The starting design is an 81-residue helical minibinder set against a RimJ/RimL family N-acetyltransferase from Bradyrhizobium. Every structure and binding effect described here is inferred by computation, not observed in an experiment.

Target sequence: MSEDFVSQDKKGRTITFDVDDRGVLAYHQKKKIGEFTLRVIDDDLLGTAVHADVIDLDNKFHNAGIGNEMVRLAFQHHGQKIVPPATFYPESANRNTMTPEGFRLMAAGQKHGWVTEFPDKEVPDKEYDED

Starting binder sequence: PSVEEYVEMFKGMSAKEVMDAIAKRRIKPKTALKVIEELGKLRKPSYEELRVYFNQFNEIYKDNEVARLQLRDIIIGLQNQ

Backbone model:
């Protein structure tokens, strides 16, 4: 089931978003300018997890709030936080890592409460005095 | 106590007894994750035991999102061993 949303970016351009279970597509003047795709994992025991997969936006449309809107709409559609890609890989030639832009977008989503903590983050233990 | 010491202490206990002990002792979430994982490697938990681990861990550590995410991965790994 999909829904359409229309908004203005920070530069006054009209952006249309097509939202469904698999993610968010962004359009300007009927041309696709970006996507935020999701991988949904359902489990009878563990419930549903929604993972960010592809985060892409045409360079002309960066820094205009469109990425944040795609993440917000994904969160709104699923009614749960999105699990971001893992951030810490050993660097090797041609291995995929999250782009700096993707990382900043996920971090912004974390501040808004739309995105979980990074799943490869060290578990916080600060509130426990006894060890 | 170390992870190894907790595992020795808890082996042979039911999943409920393990989780009750973890809560009572206020075990650090990082340690609790490792203990559950190691216990599950020693003896594959049943589906119902995994349900107990998942539900009780999520309640004990409801304010620790990273720990809950990592437990999910551990449960998946134990199911598939």
């Amino acid at each position: 089931m999909s829904e359409d949303f229309v908004s203005q970016d920070k530069k006054g351009r009209t952006i249309t978003f097509d939202v469904d279970d698999r993610g968010v597509l962004a359009y300007h003047q009927k041309k696709k300018i970006g996507e935020f795709t999701l991988r949904v994992i359902d489990d009878d025991l563990l419930g549903t997890a929604v993972h960010a997969d592809v985060i892409d936006l045409d360079n002309k449309f960066h820094n205009a709030g469109i990425g944040n809107e795609m993440v917000r709409l994904a969160f709104q559609h699923h009614g749960q936080k999105i699990v971001p890609p893992a951030t810490f890989y050993p660097e090797s030639a041609n291995r995929n890592t999250m782009t700096p832009e993707g990382f900043r977008l996920m971090a912004a989503g974390q501040k808004h409460g739309w995105v979980t903590e990074f799943p490869d983050k060290e578990v916080p233990d600060k509130e426990y005095d006894e060890d | 106590p170390s992870v190894e010491e907790y595992v020795e202490m808890f082996k042979g206990m039911s999943a409920k007894e393990v989780m009750d002990a973890i809560a009572k002792r206020r075990i650090k979430p990082k340690t609790a994750l490792k203990v559950i994982e190691e216990l599950g490697k020693l003896r594959k938990p049943s589906y119902e035991e995994l349900r107990v681990y998942f539900n009780q861990f999520n309640e004990i550590y409801k304010d620790n999102e990273v720990a809950r995410l990592q437990l999910r991965d551990i449960i998946i790994g134990l199911q598939n061993q």

The binder rests mostly on target loops. Its fourth and fifth helices cover the target's L45 and L46, while its third and fifth helices meet an acidic stretch running from T116 to Y128. Two salt bridges cross the interface, joining binder K30 to target E122 and binder E65 to target K81. Each candidate makes substitutions in the working design, the best binder so far.

## Candidate 1

Binder K28, in a loop, lies against target D125. What does K to S at position 28 do?

Result: Predicted binding is stronger, and S28 enters the working design. Serine touches target Y128 and hydrogen-bonds to E130, while binder L69 gains contact with target V83, and binder R72 with target I41 and A49. A small polar residue may let the binder settle more closely.

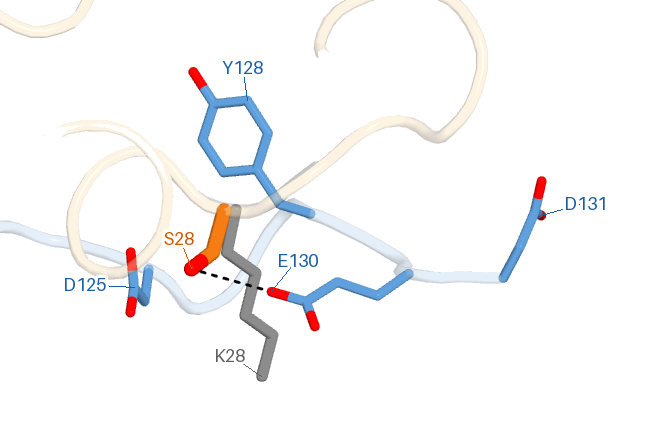
K to S at position 28, with the old side chain gray, the new one orange, and target D125, Y128, E130 and D131 blue. These views use one predicted model apiece and draw its polar contacts as dashes; only those that persist from model to model count as bonds in the text.

## Candidate 2

Binder Y47 in helix 4 touches target L45, and V66 in helix 5 nestles among target E117, K121, V123 and P124. How does Y to K at position 47 fare with V to E at position 66?

Result: The pair is computed to be strongly unfavorable, and no reliable bound arrangement emerges. Glutamate may be repelled by target E117, though neither substitution is tested alone.

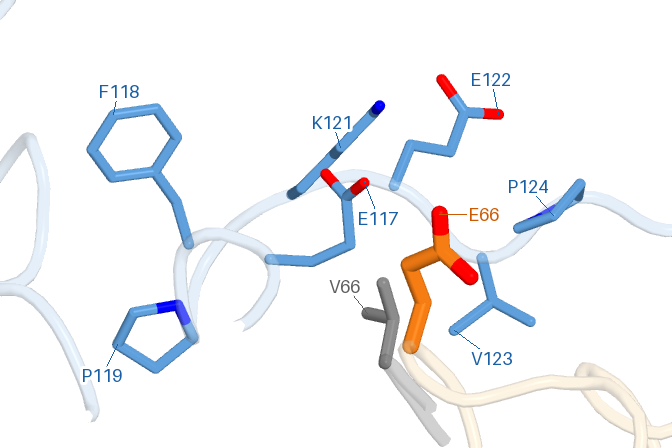
V to E at position 66, near target E117, K121, V123 and P124.

## Candidate 3

Binder loop residue R26 grazes target Y128, D129 and E130, while R51 in helix 4 touches target L45. E65 in helix 5 pairs with target K81 and contacts T116 and E117. What follows from R to N at position 26, R to W at position 51 and E to L at position 65?

Result: Predicted binding is much weaker, with the binder's placement uncertain. Losing the salt bridge is a plausible cause, but the three effects cannot be separated.

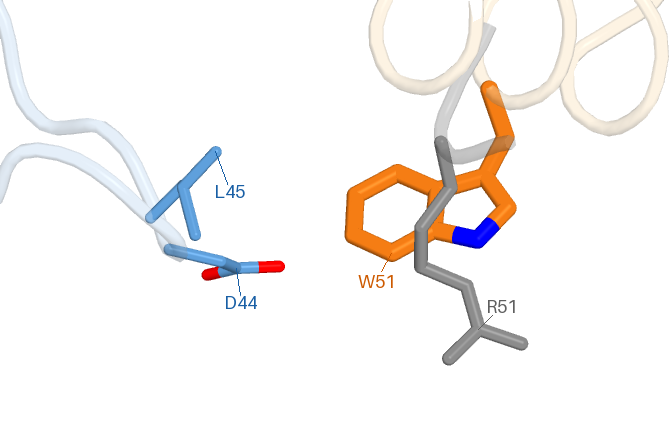
R to W at position 51, beside target D44 and L45.

## Candidate 4

Binder R26 only skims the target's acidic tail. Does R to K at position 26 matter?

Result: Predicted binding is essentially unchanged, so R26 stays. Lysine brushes the same residues, and binder N64 and E65 add packing against target P124 and E117, respectively. One flexible, positive side chain seems able to replace another here.

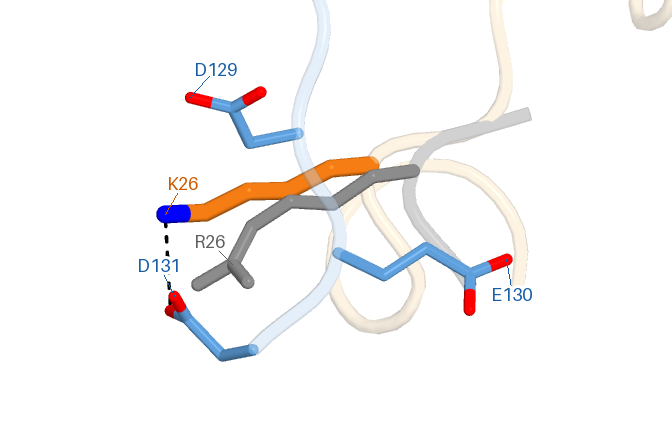
R to K at position 26, near target D129, E130 and D131.

## Candidate 5

Binder E65 forms its salt bridge with target K81, rests on T116 and hydrogen-bonds to the E117 backbone. What happens with E to D at position 65?

Result: This is expected to hurt greatly. Aspartate makes only glancing contact with E117, and binder K30 and N64 lose hydrogen bonds to the target. The charge is the same, but a side chain one carbon shorter probably cannot reach glutamate's partners.

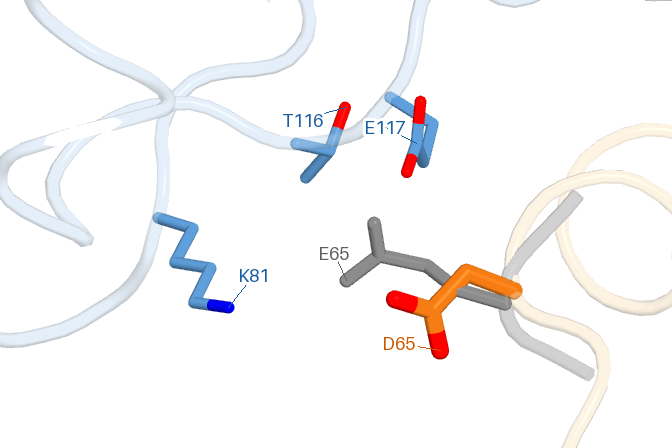
E to D at position 65, with target K81, T116 and E117.

## Candidate 6

The working design retains E65 and its links to target K81, T116 and E117. How about E to N at position 65?

Result: The substitution is computed to be highly unfavorable and yields no dependable complex. Asparagine can form hydrogen bonds, but lacks both the length and the charge of glutamate, which likely accounts for the loss.

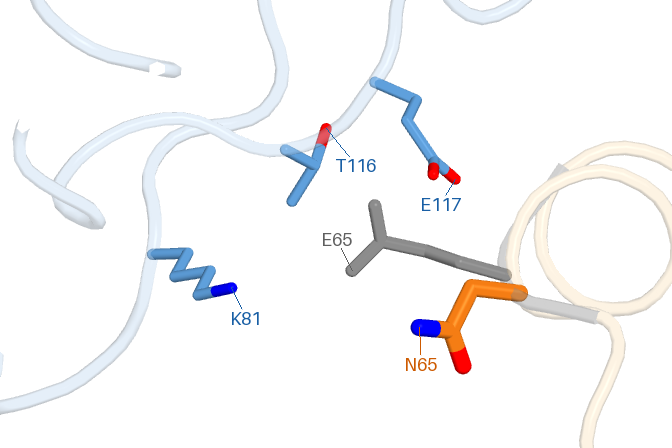
E to N at position 65, with target K81, T116 and E117.

## Candidate 7

P1, at the binder's tip, grazes target E130 and D131, and binder Y47 lies on target L45. What is the effect of P to Q at position 1 with Y to R at position 47?

Result: Together they are expected to help, and both are carried forward. R47 forms a salt bridge with target D43, while Q1 has no lasting contact. Binder L33 now touches target V123, although binder K30 and N64 lose hydrogen bonds. The new charge pair may contribute, but its effect is not isolated.

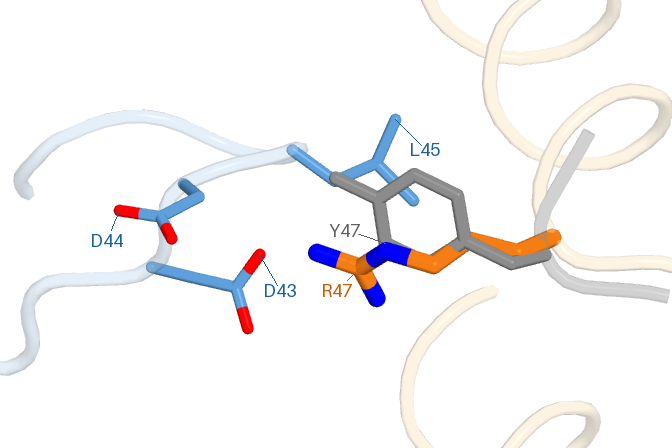
Y to R at position 47, beside target D43, D44 and L45.

## Candidate 8

Binder Y61 in helix 4 leans on target Y128. What comes of removing its hydroxyl through Y to F at position 61?

Result: The change is computed to be about neutral, and Y61 remains. Phenylalanine still meets Y128, with a few contacts shifting elsewhere, so the hydroxyl appears to add little.

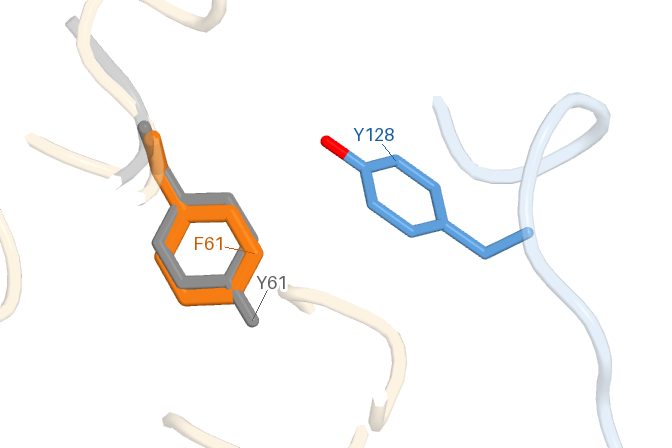
Y to F at position 61, next to target Y128.

## Candidate 9

Binder F54 in helix 4 covers target L46, and loop residue N64 skims target V123 and P124. Binder L71 in helix 5 has no consistent target contact. How do F to I at position 54, N to I at position 64 and L to F at position 71 fare?

Result: Predicted binding is stronger, and all three join the working design. I54 touches both L45 and L46, I64 rests on P124, and F71 still lacks a steady partner. Binder R47 replaces R51 against target L45. Better hydrophobic fit is a reasonable explanation, though no single substitution can be credited.

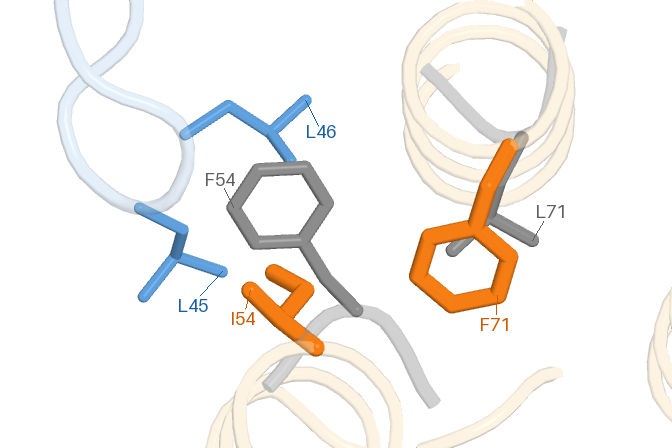
F to I at position 54 and L to F at position 71, with target L45 and L46.

## Candidate 10

Binder R51 now only brushes target L45. What does R to M at position 51 do?

Result: Little difference in binding is predicted, so R51 is retained. Methionine does sit against L45, but that leucine already contacts binder R47 and I54, so more coverage may offer little.

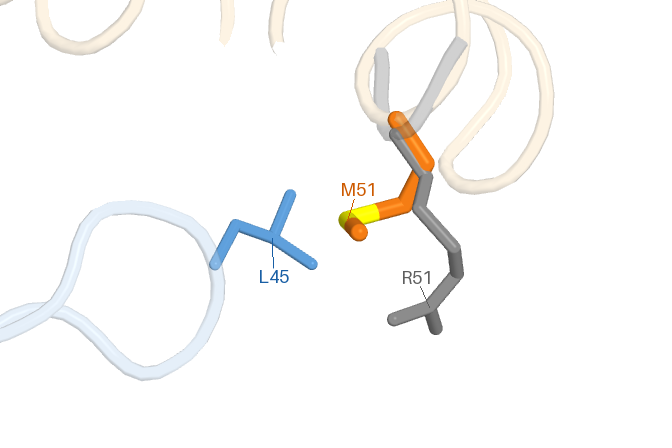
R to M at position 51, beside target L45.

## Candidate 11

In binder helix 5, E65 pairs with target K81, A67 grazes target V123, and L69 meets target V83. What follows from E to R at position 65, A to I at position 67 and L to P at position 69?

Result: The combination is expected to hurt severely, and the binder has no trustworthy placement. Arginine would face a like charge in K81, and proline could disrupt the helix, but the individual contributions are unknown.

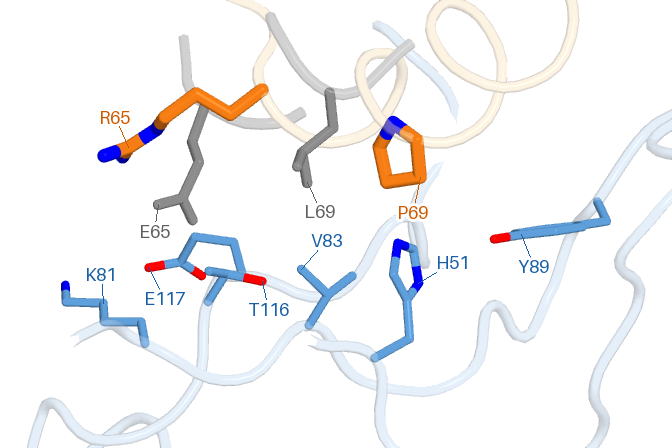
E to R at position 65 and L to P at position 69, near target K81, V83, T116 and E117.

## Candidate 12

Binder S28 hydrogen-bonds to target D125 and touches K126. Binder R72 in helix 5 hydrogen-bonds to the backbone of target I41, L46 and G47. How does S to E at position 28 fare with R to E at position 72?

Result: Predicted binding is far weaker, and the new contacts cannot be assigned reliably. Charged glutamate cannot donate hydrogen bonds to backbone carbonyls as arginine does, and E28 could repel D125. Either or both may be responsible.

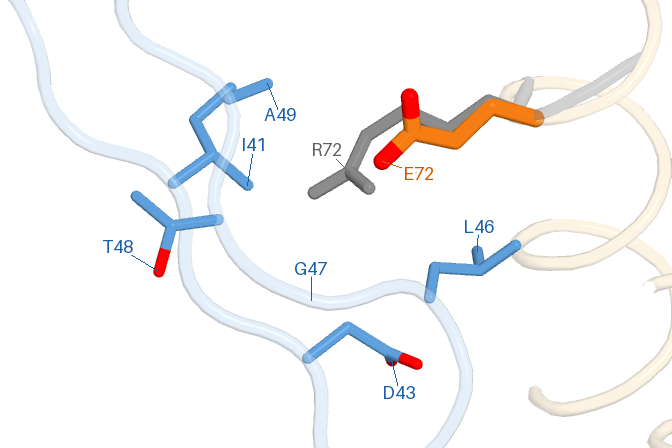
R to E at position 72, overlaid on the earlier design's pose, with target I41, L46, G47 and A49.

## Candidate 13

Binder Q1 has no steady partner, I54 spans target L45 and L46, and V66 contacts target E117, K121 and V123. What happens with Q to P at position 1, I to Y at position 54 and V to N at position 66?

Result: The set is computed to be strongly unfavorable. P1 makes no lasting contact, and Y54 touches only L46. N66 trades valine's packing for hydrogen bonds to the target backbone at K121 and E122, while binder Q70 loses its contacts with target K121 and V123. The lost packing may outweigh the new bonds.

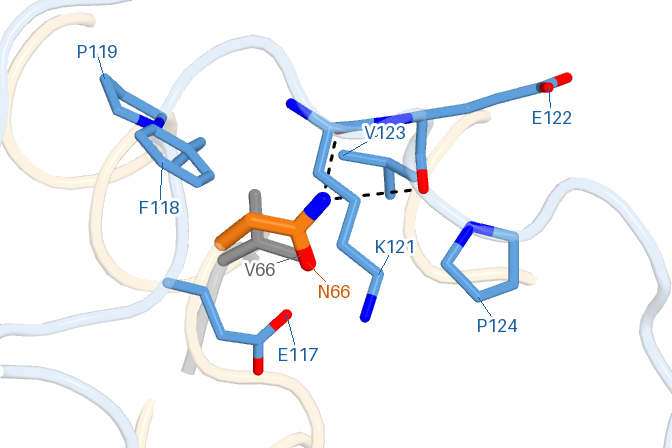
V to N at position 66, among target E117, K121, E122 and V123.

## Candidate 14

Binder E65 pairs with target K81 but also lies near the like charge of target E117. What does E to S at position 65 bring?

Result: Predicted binding is much weaker. Serine scarcely reaches E117, the salt bridge disappears, and binder V66 also loses its hold on E117. Any relief of repulsion seems small beside the loss of this network.

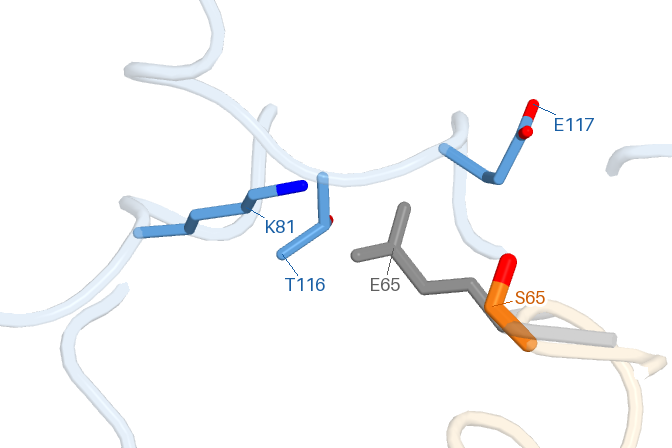
E to S at position 65, with target K81, T116 and E117.

## Candidate 15

Binder L69 rests against V83 in a target strand. How does L to V at position 69 compare?

Result: It is expected to hurt. Valine touches target T116 and P119 instead of V83. Leucine's longer reach probably suits this spot, and valine is also less comfortable in a helix.

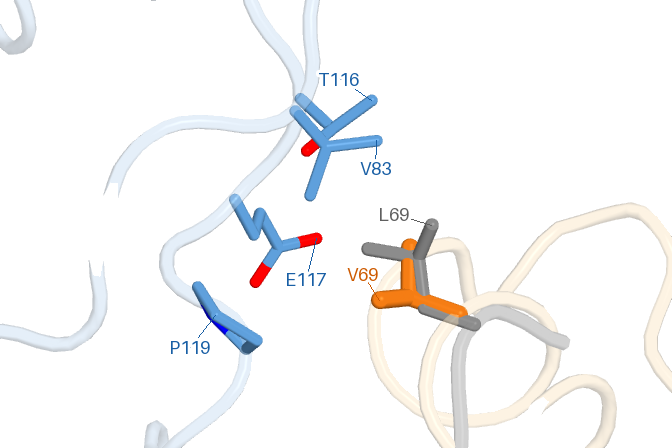
L to V at position 69, near target V83, T116, E117 and P119.

## Candidate 16

Binder R26 makes only slight contact with target Y128. What is the effect of R to F at position 26?

Result: The substitution is computed to be very unfavorable, with no convincing bound arrangement. Arginine's sparse contacts do not explain this. Since lysine is tolerated, positive charge near the acidic tail may matter.

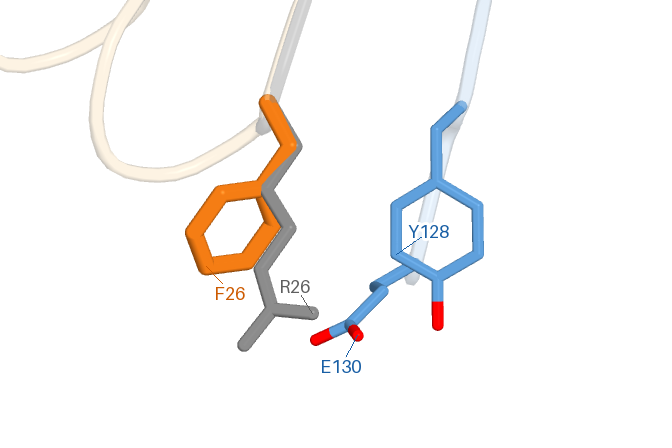
R to F at position 26, overlaid on the earlier design's pose, with target Y128 and E130.

## Candidate 17

Binder R25 in helix 2 has no steady target contact, and V66 sits against target E117, K121 and V123. Binder Q70 in helix 5 hydrogen-bonds to the target backbone at P119 and K121. What comes of R to K at position 25, V to N at position 66 and Q to K at position 70?

Result: Predicted binding is weaker, and the working design stands. K25 still has no steady partner. N66 touches target E117 and V123 and bonds to the K121 and E122 backbone, while K70 keeps the P119 bond but loses the one to K121. A poorer fit to this loop is plausible, though no substitution is isolated.

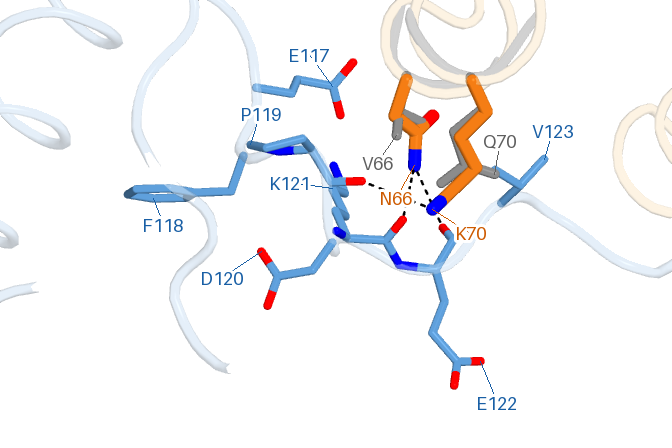
V to N at position 66 and Q to K at position 70, along target E117 to V123.

## What the target wants

The best design combines the substitutions of candidates 1, 7 and 9, giving Q1, S28, R47, I54, I64 and F71. Its predicted binding is much stronger than that of the starting design, and its interface is modelled with confidence.

Final binder sequence: QSVEEYVEMFKGMSAKEVMDAIAKRRISPKTALKVIEELGKLRKPSREELRVYINQFNEIYKDIEVARLQFRDIIIGLQNQ

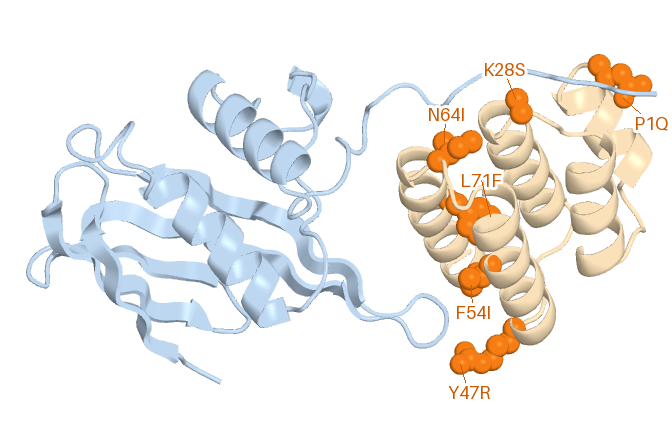
The final complex, with the target pale blue, the binder pale orange and side chains that differ from the start as orange spheres.

The predictions favor a binder anchored by helix 5. The clearest preference is glutamate at binder position 65, reaching target K81 and the E117 backbone. Leucine at 69 is preferred to valine against target V83. Combined substitutions suggest, less directly, keeping nonpolar V66 and the hydrogen-bond donors Q70 and R72, which engage the target's backbone.

Around this anchor, the favored design covers target L45 and L46 with hydrophobic binder residues L50, I54, I75 and I76, and target V123 and P124 with binder P29, L33 and I64. It also has a small polar residue at 28 and positive side chains at 26, 30 and 47 near acidic parts of the target, although R47 ends up against L45 without its earlier salt bridge.

The predictions argue against shortening or neutralizing binder E65 and against phenylalanine at 26. With less certainty, they also disfavor polar residues at 66, proline within helix 5, and new negative charges facing the target's acidic loops.